Student: Which surface of the target, a PIN domain-containing protein, does this 85-residue minibinder cover?

Target sequence: MNGYGHVYVIDNNALSVVNREHRGSDFFKQHCRIPSEVLHEAEGFPDIEELKHLEYPTTVSVLALLTEVMASVPVGDTKLVDLYANLGNADPLVVACALDGQRGDADKLFAPAWTVVSGDKAVQAKATEFGLAVITNQEFLAVLEPGRPDGGD

Starting binder: YELTPEQLRLIDEGEVLVSHLEEVRRRGTGRVEEAEAAGDPARVARAKARLKREADEAAEPVRRYIERIIRVVMREKAEARRRGQ

Predicted structure:
Amino acid sequence: MNGYGHVYVIDNNALSVVNREHRGSDFFKQHCRIPSEVLHEAEGFPDIEELKHLEYPTTVSVLALLTEVMASVPVGDTKLVDLYANLGNADPLVVACALDGQRGDADKLFAPAWTVVSGDKAVQAKATEFGLAVITNQEFLAVLEPGRPDGGD
Amino acid sequence: YELTPEQLRLIDEGEVLVSHLEEVRRRGTGRVEEAEAAGDPARVARAKARLKREADEAAEPVRRYIERIIRVVMREKAEARRRGQ
Repeated sequence: MNGYGHVYVIDNNALSVVNREHRGSDFFKQHCRIPSEVLHEAEGFPDIEELKHLEYPTTVSVLALLTEVMASVPVGDTKLVDLYANLGNADPLVVACALDGQRGDADKLFAPAWTVVSGDKAVQAKATEFGLAVITNQEFLAVLEPGRPDGGD
Repeated sequence: YELTPEQLRLIDEGEVLVSHLEEVRRRGTGRVEEAEAAGDPARVARAKARLKREADEAAEPVRRYIERIIRVVMREKAEARRRGQ
């Protein structure tokens, strides 16, 4: 890792609050990963072809972790996924992808903090439950400002 | 957490779909790289268009599979709760 210490796994909301200059920056390209389903939902972005280089692919490992994440959701809890409203299918995938990256780095001496970017409290809580770092969309935007955040913001 | 037998079968089905998508992407990327090495802009454009088309076709079953496994897990949990009453 280029000394920044994080890999940010982002959802549609996080992707939508950043501008094209942010998405084109070297920092974004080096440190951000976008799950396949989030990229599919973002197909209308004018820079979608550049964003596809940042795909976190849906692999067998990710699918197994998605199943684990969903199994941890209490019966009747619709805050993460609402099957009757068909909302939030990508949200558990964001958690699953970040977890996959973290577990894939488990044997590294200097592994980045796999970090879920979300303003959704259910996503934040689930990510924390699985031991992932979490930041809000506002905190993510601050990370992408020209120059690096110094932790004082 | 321990996967149920149905979840394990679904993971096996997902493996086939994901492996196919990965193969399509690998082959298509190879064709794009060969066209780039040949320095033929029209060939590069055709290879990229083919890759996009084939990858989109292979990805659609994976997306439907993701929706299915989510529904199966939630259904199984709801059914287990009812039997526990």

Tutor: Mainly a helical, largely nonpolar stretch from target V60 to A71, with its flanking loops and a polar patch at E37 and H40. The binder covers it with two helices and its N-terminal loop. All structures and binding outcomes here are computed predictions, not measurements. Each trial is compared with the incumbent, the best design so far.

Student: What does V73->L do in the binder's second helix?

Tutor: Predicted binding is essentially unchanged. Leucine keeps target M70 and trades A71 for T67. The starting design remains the incumbent.

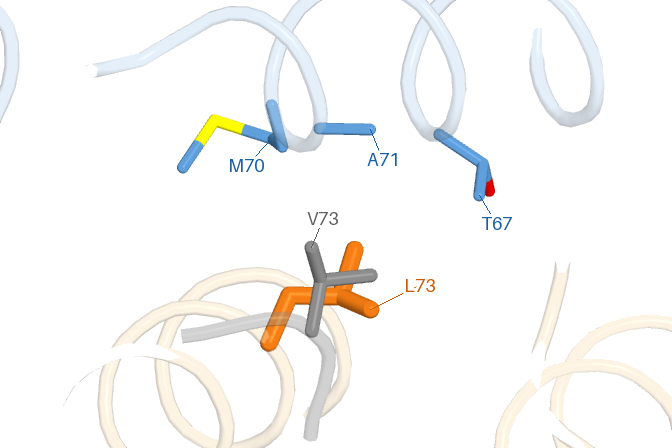
V73->L beside target T67, M70 and A71, with the old side chain gray, the new one orange and target residues blue. Only one of the repeated predictions is pictured each time, with dashes for its possible hydrogen bonds; the description keeps to bonds found in a majority of the models.

Student: And R81->L, farther along that helix?

Tutor: Predicted binding stays about level, so arginine stays. Both side chains rest on target V75, suggesting that this contact needs no positive charge.

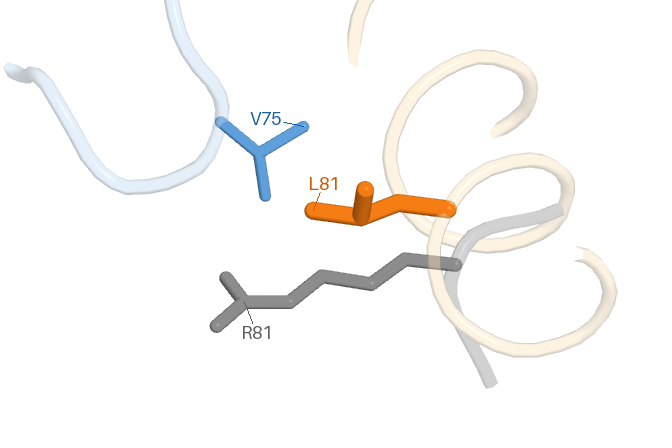
R81->L beside target V75.

Student: What about R63->E/R71->F, also in the second helix?

Tutor: The pair leaves predicted binding about the same and is dropped. Binder E63 loses arginine's hydrogen bond to target H40 and sits near the like charges of E37 and E41, while binder F71 meets target L83 more fully. A loss and a gain may cancel.

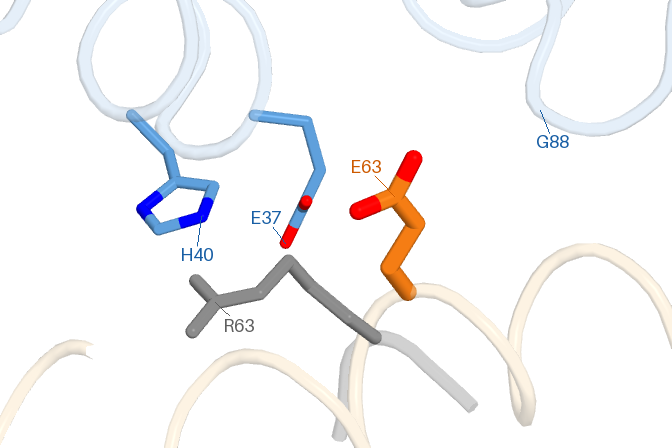
R63->E with target E37, H40 and G88.

Student: How does L3->F fare in the N-terminal loop?

Tutor: It gives a far better predicted binder, which becomes the incumbent. Leucine lies against target T67, whereas phenylalanine spans A64 too. Its broad ring probably covers these small side chains more completely.

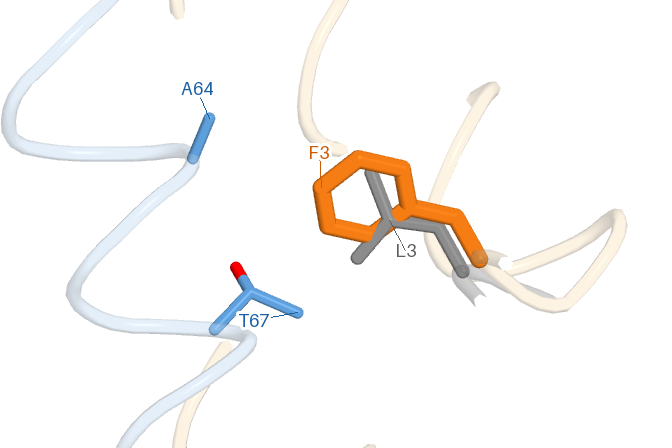
L3->F beside target A64 and T67.

Student: What happens with V73->R/K77->E?

Tutor: Predicted binding is reduced. Binder R73 keeps target M70 and hydrogen-bonds to the backbone of target V73. Binder E77 lies against target G76, losing lysine's packing on A71 and V75 and its hydrogen bond to the A71 backbone. The pose also shifts, and neither change can be blamed alone.

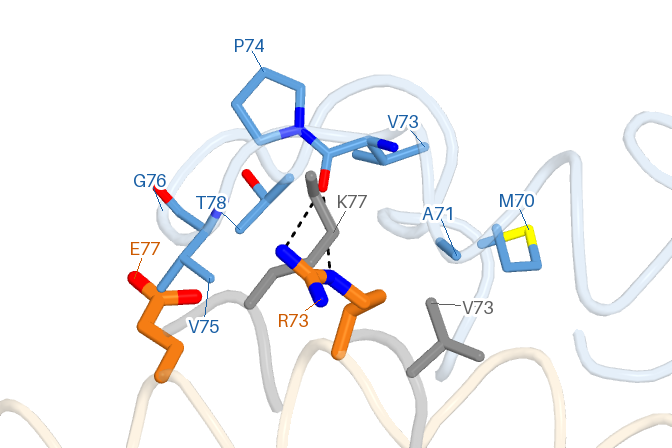
V73->R/K77->E, with the old binder laid onto the new pose, near target M70, A71, V73, V75 and G76.

Student: And Y1->M, at the binder's tip?

Tutor: That is a far poorer predicted binder. Methionine still touches target E68 and A71, but binder I66 and I70 lose target L93 and N89, respectively. The tyrosine ring may help seat the binder in a way a flexible chain cannot.

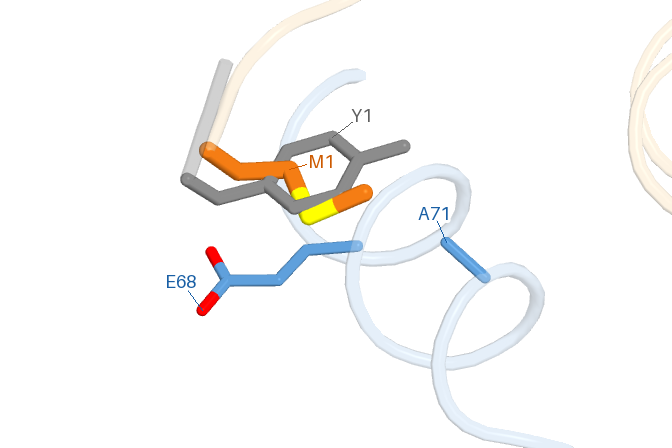
Y1->M beside target E68 and A71.

Student: What comes of V62->S/R81->P?

Tutor: Predicted binding is greatly reduced. Binder position 62 gives up target T58 and only grazes E37, while proline lets go of target V75. Lost nonpolar packing and proline's tendency to disrupt helices could both contribute.

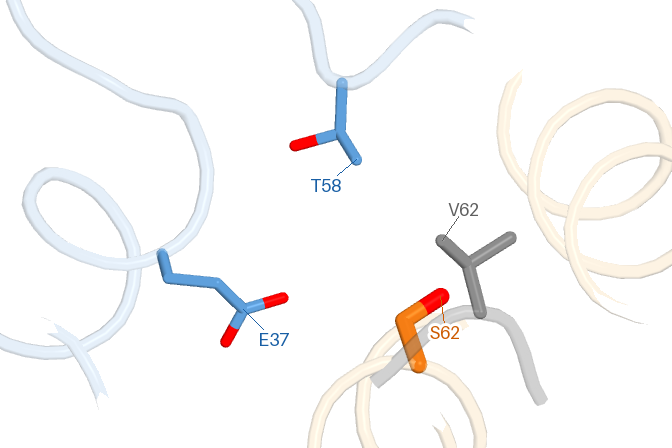
V62->S with target E37 and T58.

Student: What about E22->V in the first helix?

Tutor: It makes a poorer predicted binder. Glutamate only brushes target T59, and valine has no stable partner. Elsewhere, contacts rearrange: binder K52 gains a salt bridge to target E43, for example, while binder I70 and R71 leave target L83. The local contacts do not explain the result.

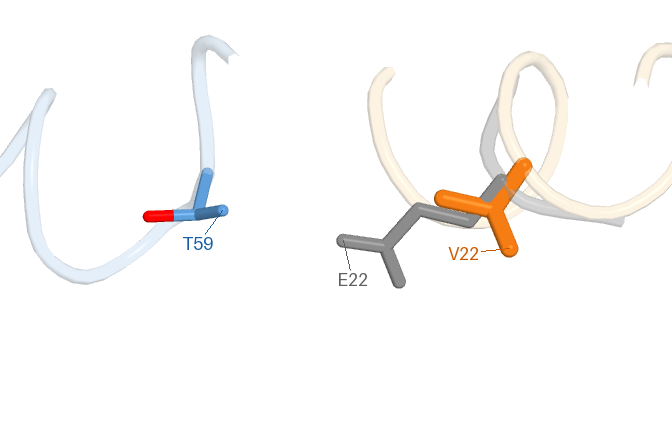
E22->V near target T59.

Student: And I69->V in the second helix?

Tutor: Predicted binding is reduced. Valine keeps target T67 and adds L66, so the contacts offer no clear cause. Isoleucine's extra carbon may fill the space better.

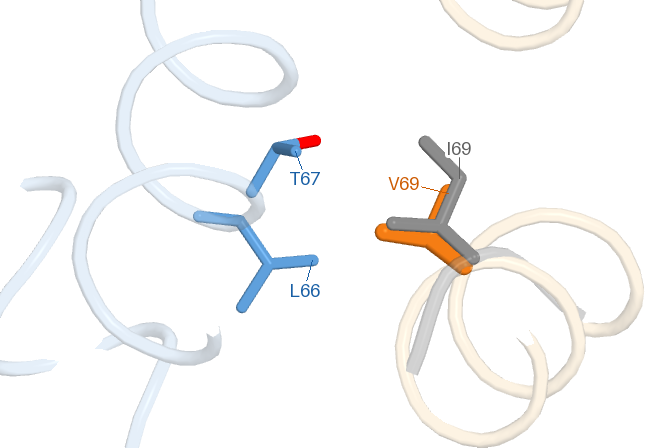
I69->V beside target L66 and T67.

Student: What does F3->I do?

Tutor: It sharply reduces predicted binding. Isoleucine scarcely reaches target A64 and T67, and binder Q7 loses T67 too. A side chain branched near the backbone seems a poor substitute for the ring.

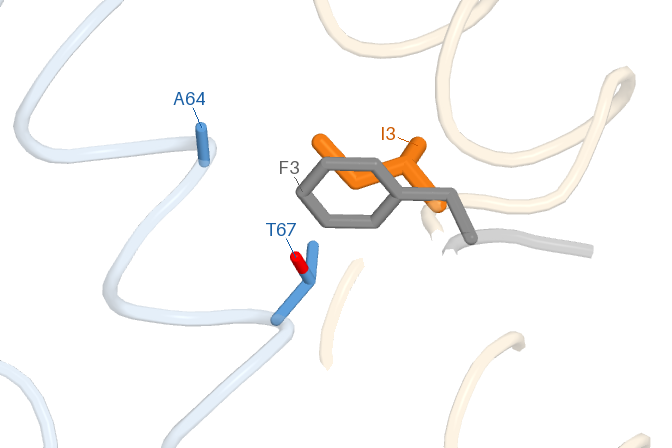
F3->I beside target A64 and T67.

Student: How about I11->L in the first helix?

Tutor: Predicted binding is improved, and L11 joins F3 in the incumbent. Where isoleucine touches target A64, leucine reaches L63 as well. Its different shape or stronger preference for helices may help.

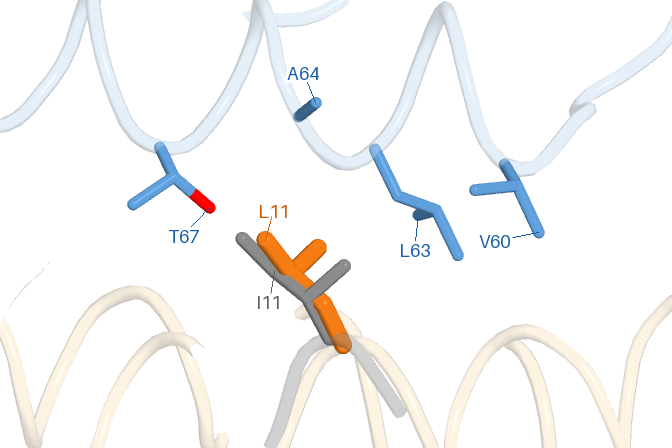
I11->L among target V60, L63, A64 and T67.

Student: And L11->K at the same position?

Tutor: Predicted binding is about unchanged, so leucine stays. Lysine loses target L63 and only skims A64, while binder Y1, V18 and I66 gain contacts. That argues against the L63 contact alone explaining leucine's advantage. Both leucine and lysine favor helices more than isoleucine does, which could account for both trials.

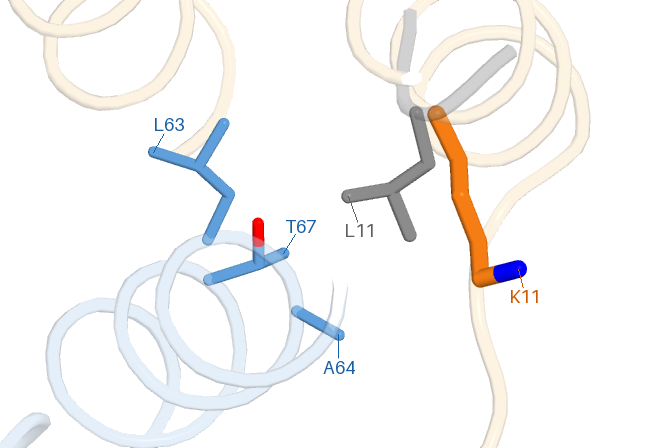
L11->K with target L63, A64 and T67.

Student: What follows from F3->V?

Tutor: A much poorer predicted binder. Valine holds neither target A64 nor T67, and binder Q7 again loses T67. It is probably too short to cover the patch.

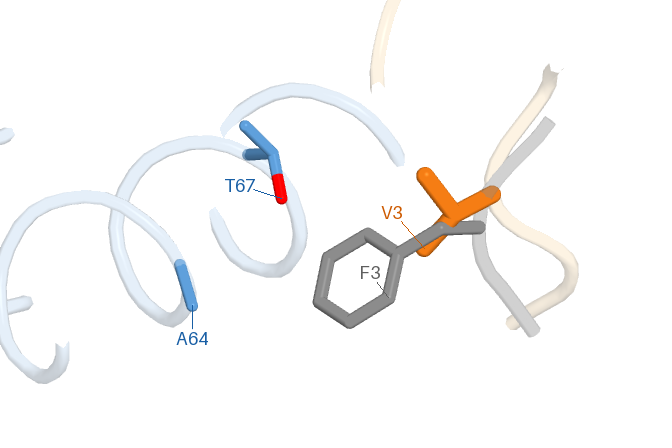
F3->V near target A64 and T67.

Student: What about Q7->H/K52->Y, one in each helix?

Tutor: Predicted binding is greatly reduced. In the incumbent, binder Q7 rests on target T67, and binder K52 forms a salt bridge with target E43. The variant cannot be placed reliably on the target, so its contacts are unknown, as is the share of each change.

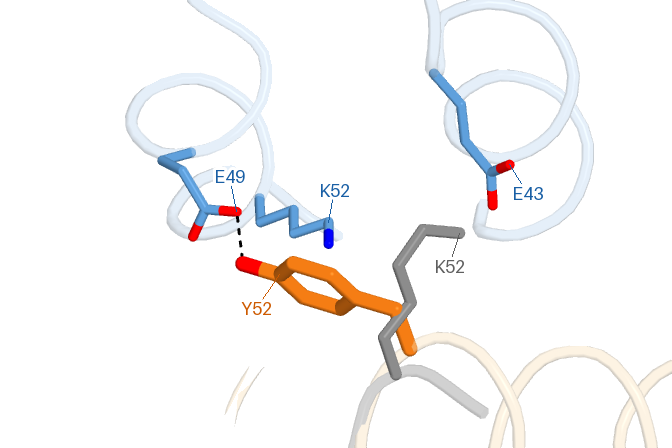
Binder K52->Y with target E43, E49 and K52.

Student: And Y65->L/R81->E?

Tutor: This is a better predicted binder, and both changes enter the incumbent. Leucine has much less contact with target L63 than tyrosine does, while glutamate keeps target V75. Binder V18, V62 and I69 gain target V60, T58 and L63, respectively. Removing the bulky ring may let the helices settle, but neither change is tested alone.

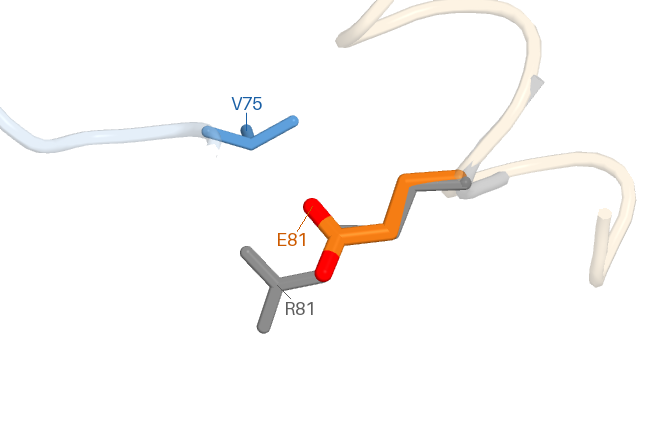
R81->E beside target V75.

Student: How does Y1->N/K77->W fare?

Tutor: Predicted binding is reduced. Asparagine loses target A71 and hardly meets E68. Tryptophan spreads over target A71, V73, P74 and V75, but lacks lysine's hydrogen bond to the A71 backbone. The wider packing apparently cannot offset the losses, though either change could be responsible.

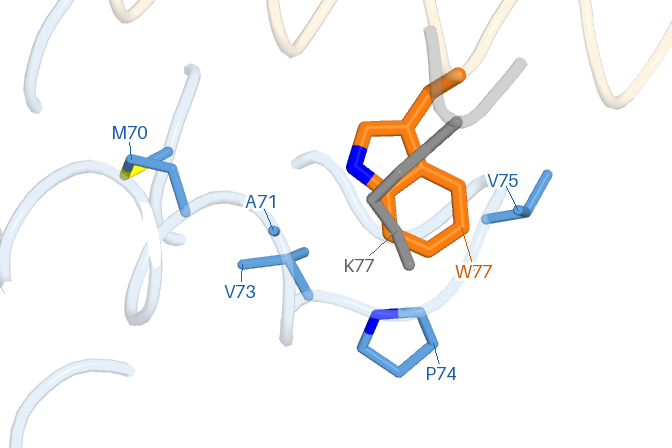
K77->W with target M70, A71, V73, P74 and V75.

Student: What does E81->D do?

Tutor: It makes little difference to predicted binding, and glutamate stays. The shorter acid still reaches target V75.

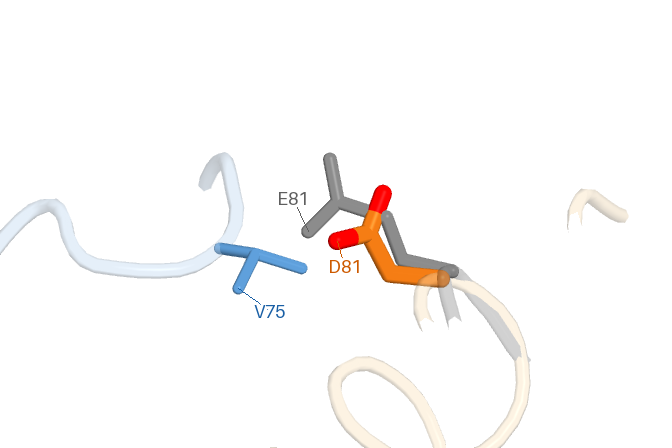
E81->D beside target V75.

Student: And F3->N/E81->V?

Tutor: Predicted binding is roughly unchanged, so the incumbent stands. Asparagine replaces the ring's packing on target A64 and T67 with a hydrogen bond to T67, and valine keeps target V75. Binder Y1 also gains target T67, and binder K77 bonds to the backbone of target V73. These gains may compensate for the ring, although asparagine's effect is not isolated.

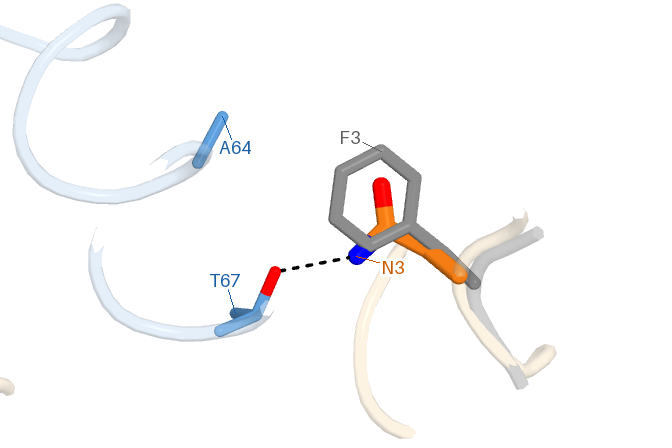
F3->N beside target A64 and T67.

Student: Which design ranks best overall?

Tutor: The one carrying L3->F/I11->L/Y65->L/R81->E, a far better predicted binder than the start, with a confidently modeled interface.

Its sequence: YEFTPEQLRLLDEGEVLVSHLEEVRRRGTGRVEEAEAAGDPARVARAKARLKREADEAAEPVRRLIERIIRVVMREKAEAERRGQ

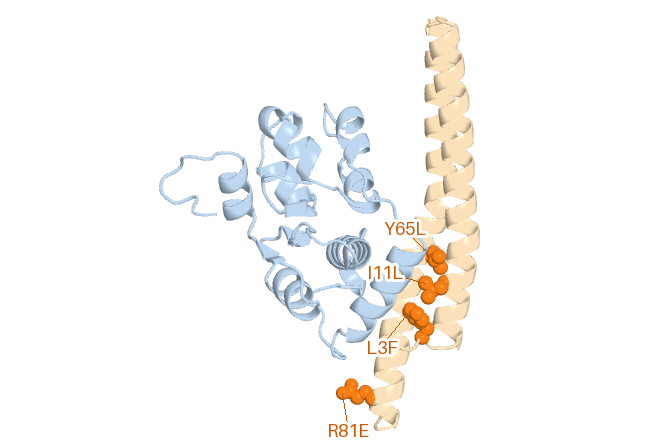
The whole final complex, with the target pale blue, the binder pale orange and side chains that differ from the start as orange spheres.

Student: What does this target want from a binder?

Tutor: The predictions favor aromatic rings in the binder's N-terminal loop: Y1 against target E68 and A71, and F3 across target A64 and T67. Asparagine, hydrogen-bonding to T67, may be an alternative at position 3. At binder position 11, leucine or lysine is preferred to isoleucine.

The second helix supplies a nonpolar core, with binder V62, I66, I69, I70, V73 and M74 covering target residues including T58, L63, L66, M70 and L83. Around it, binder R25 pairs with target E55, binder R63 with target E37 and H40, and binder K77 with the backbone of target A71. Binder L65 and E81 are favored together, though position 81 keeps its contact with target V75 whether it is basic, acidic, leucine or valine.

The predictions argue against isoleucine or valine at binder position 3, methionine at 1, and valine at 22 or 69. They also disfavor V73->R/K77->E, V62->S/R81->P, Q7->H/K52->Y and Y1->N/K77->W, each judged only as a pair.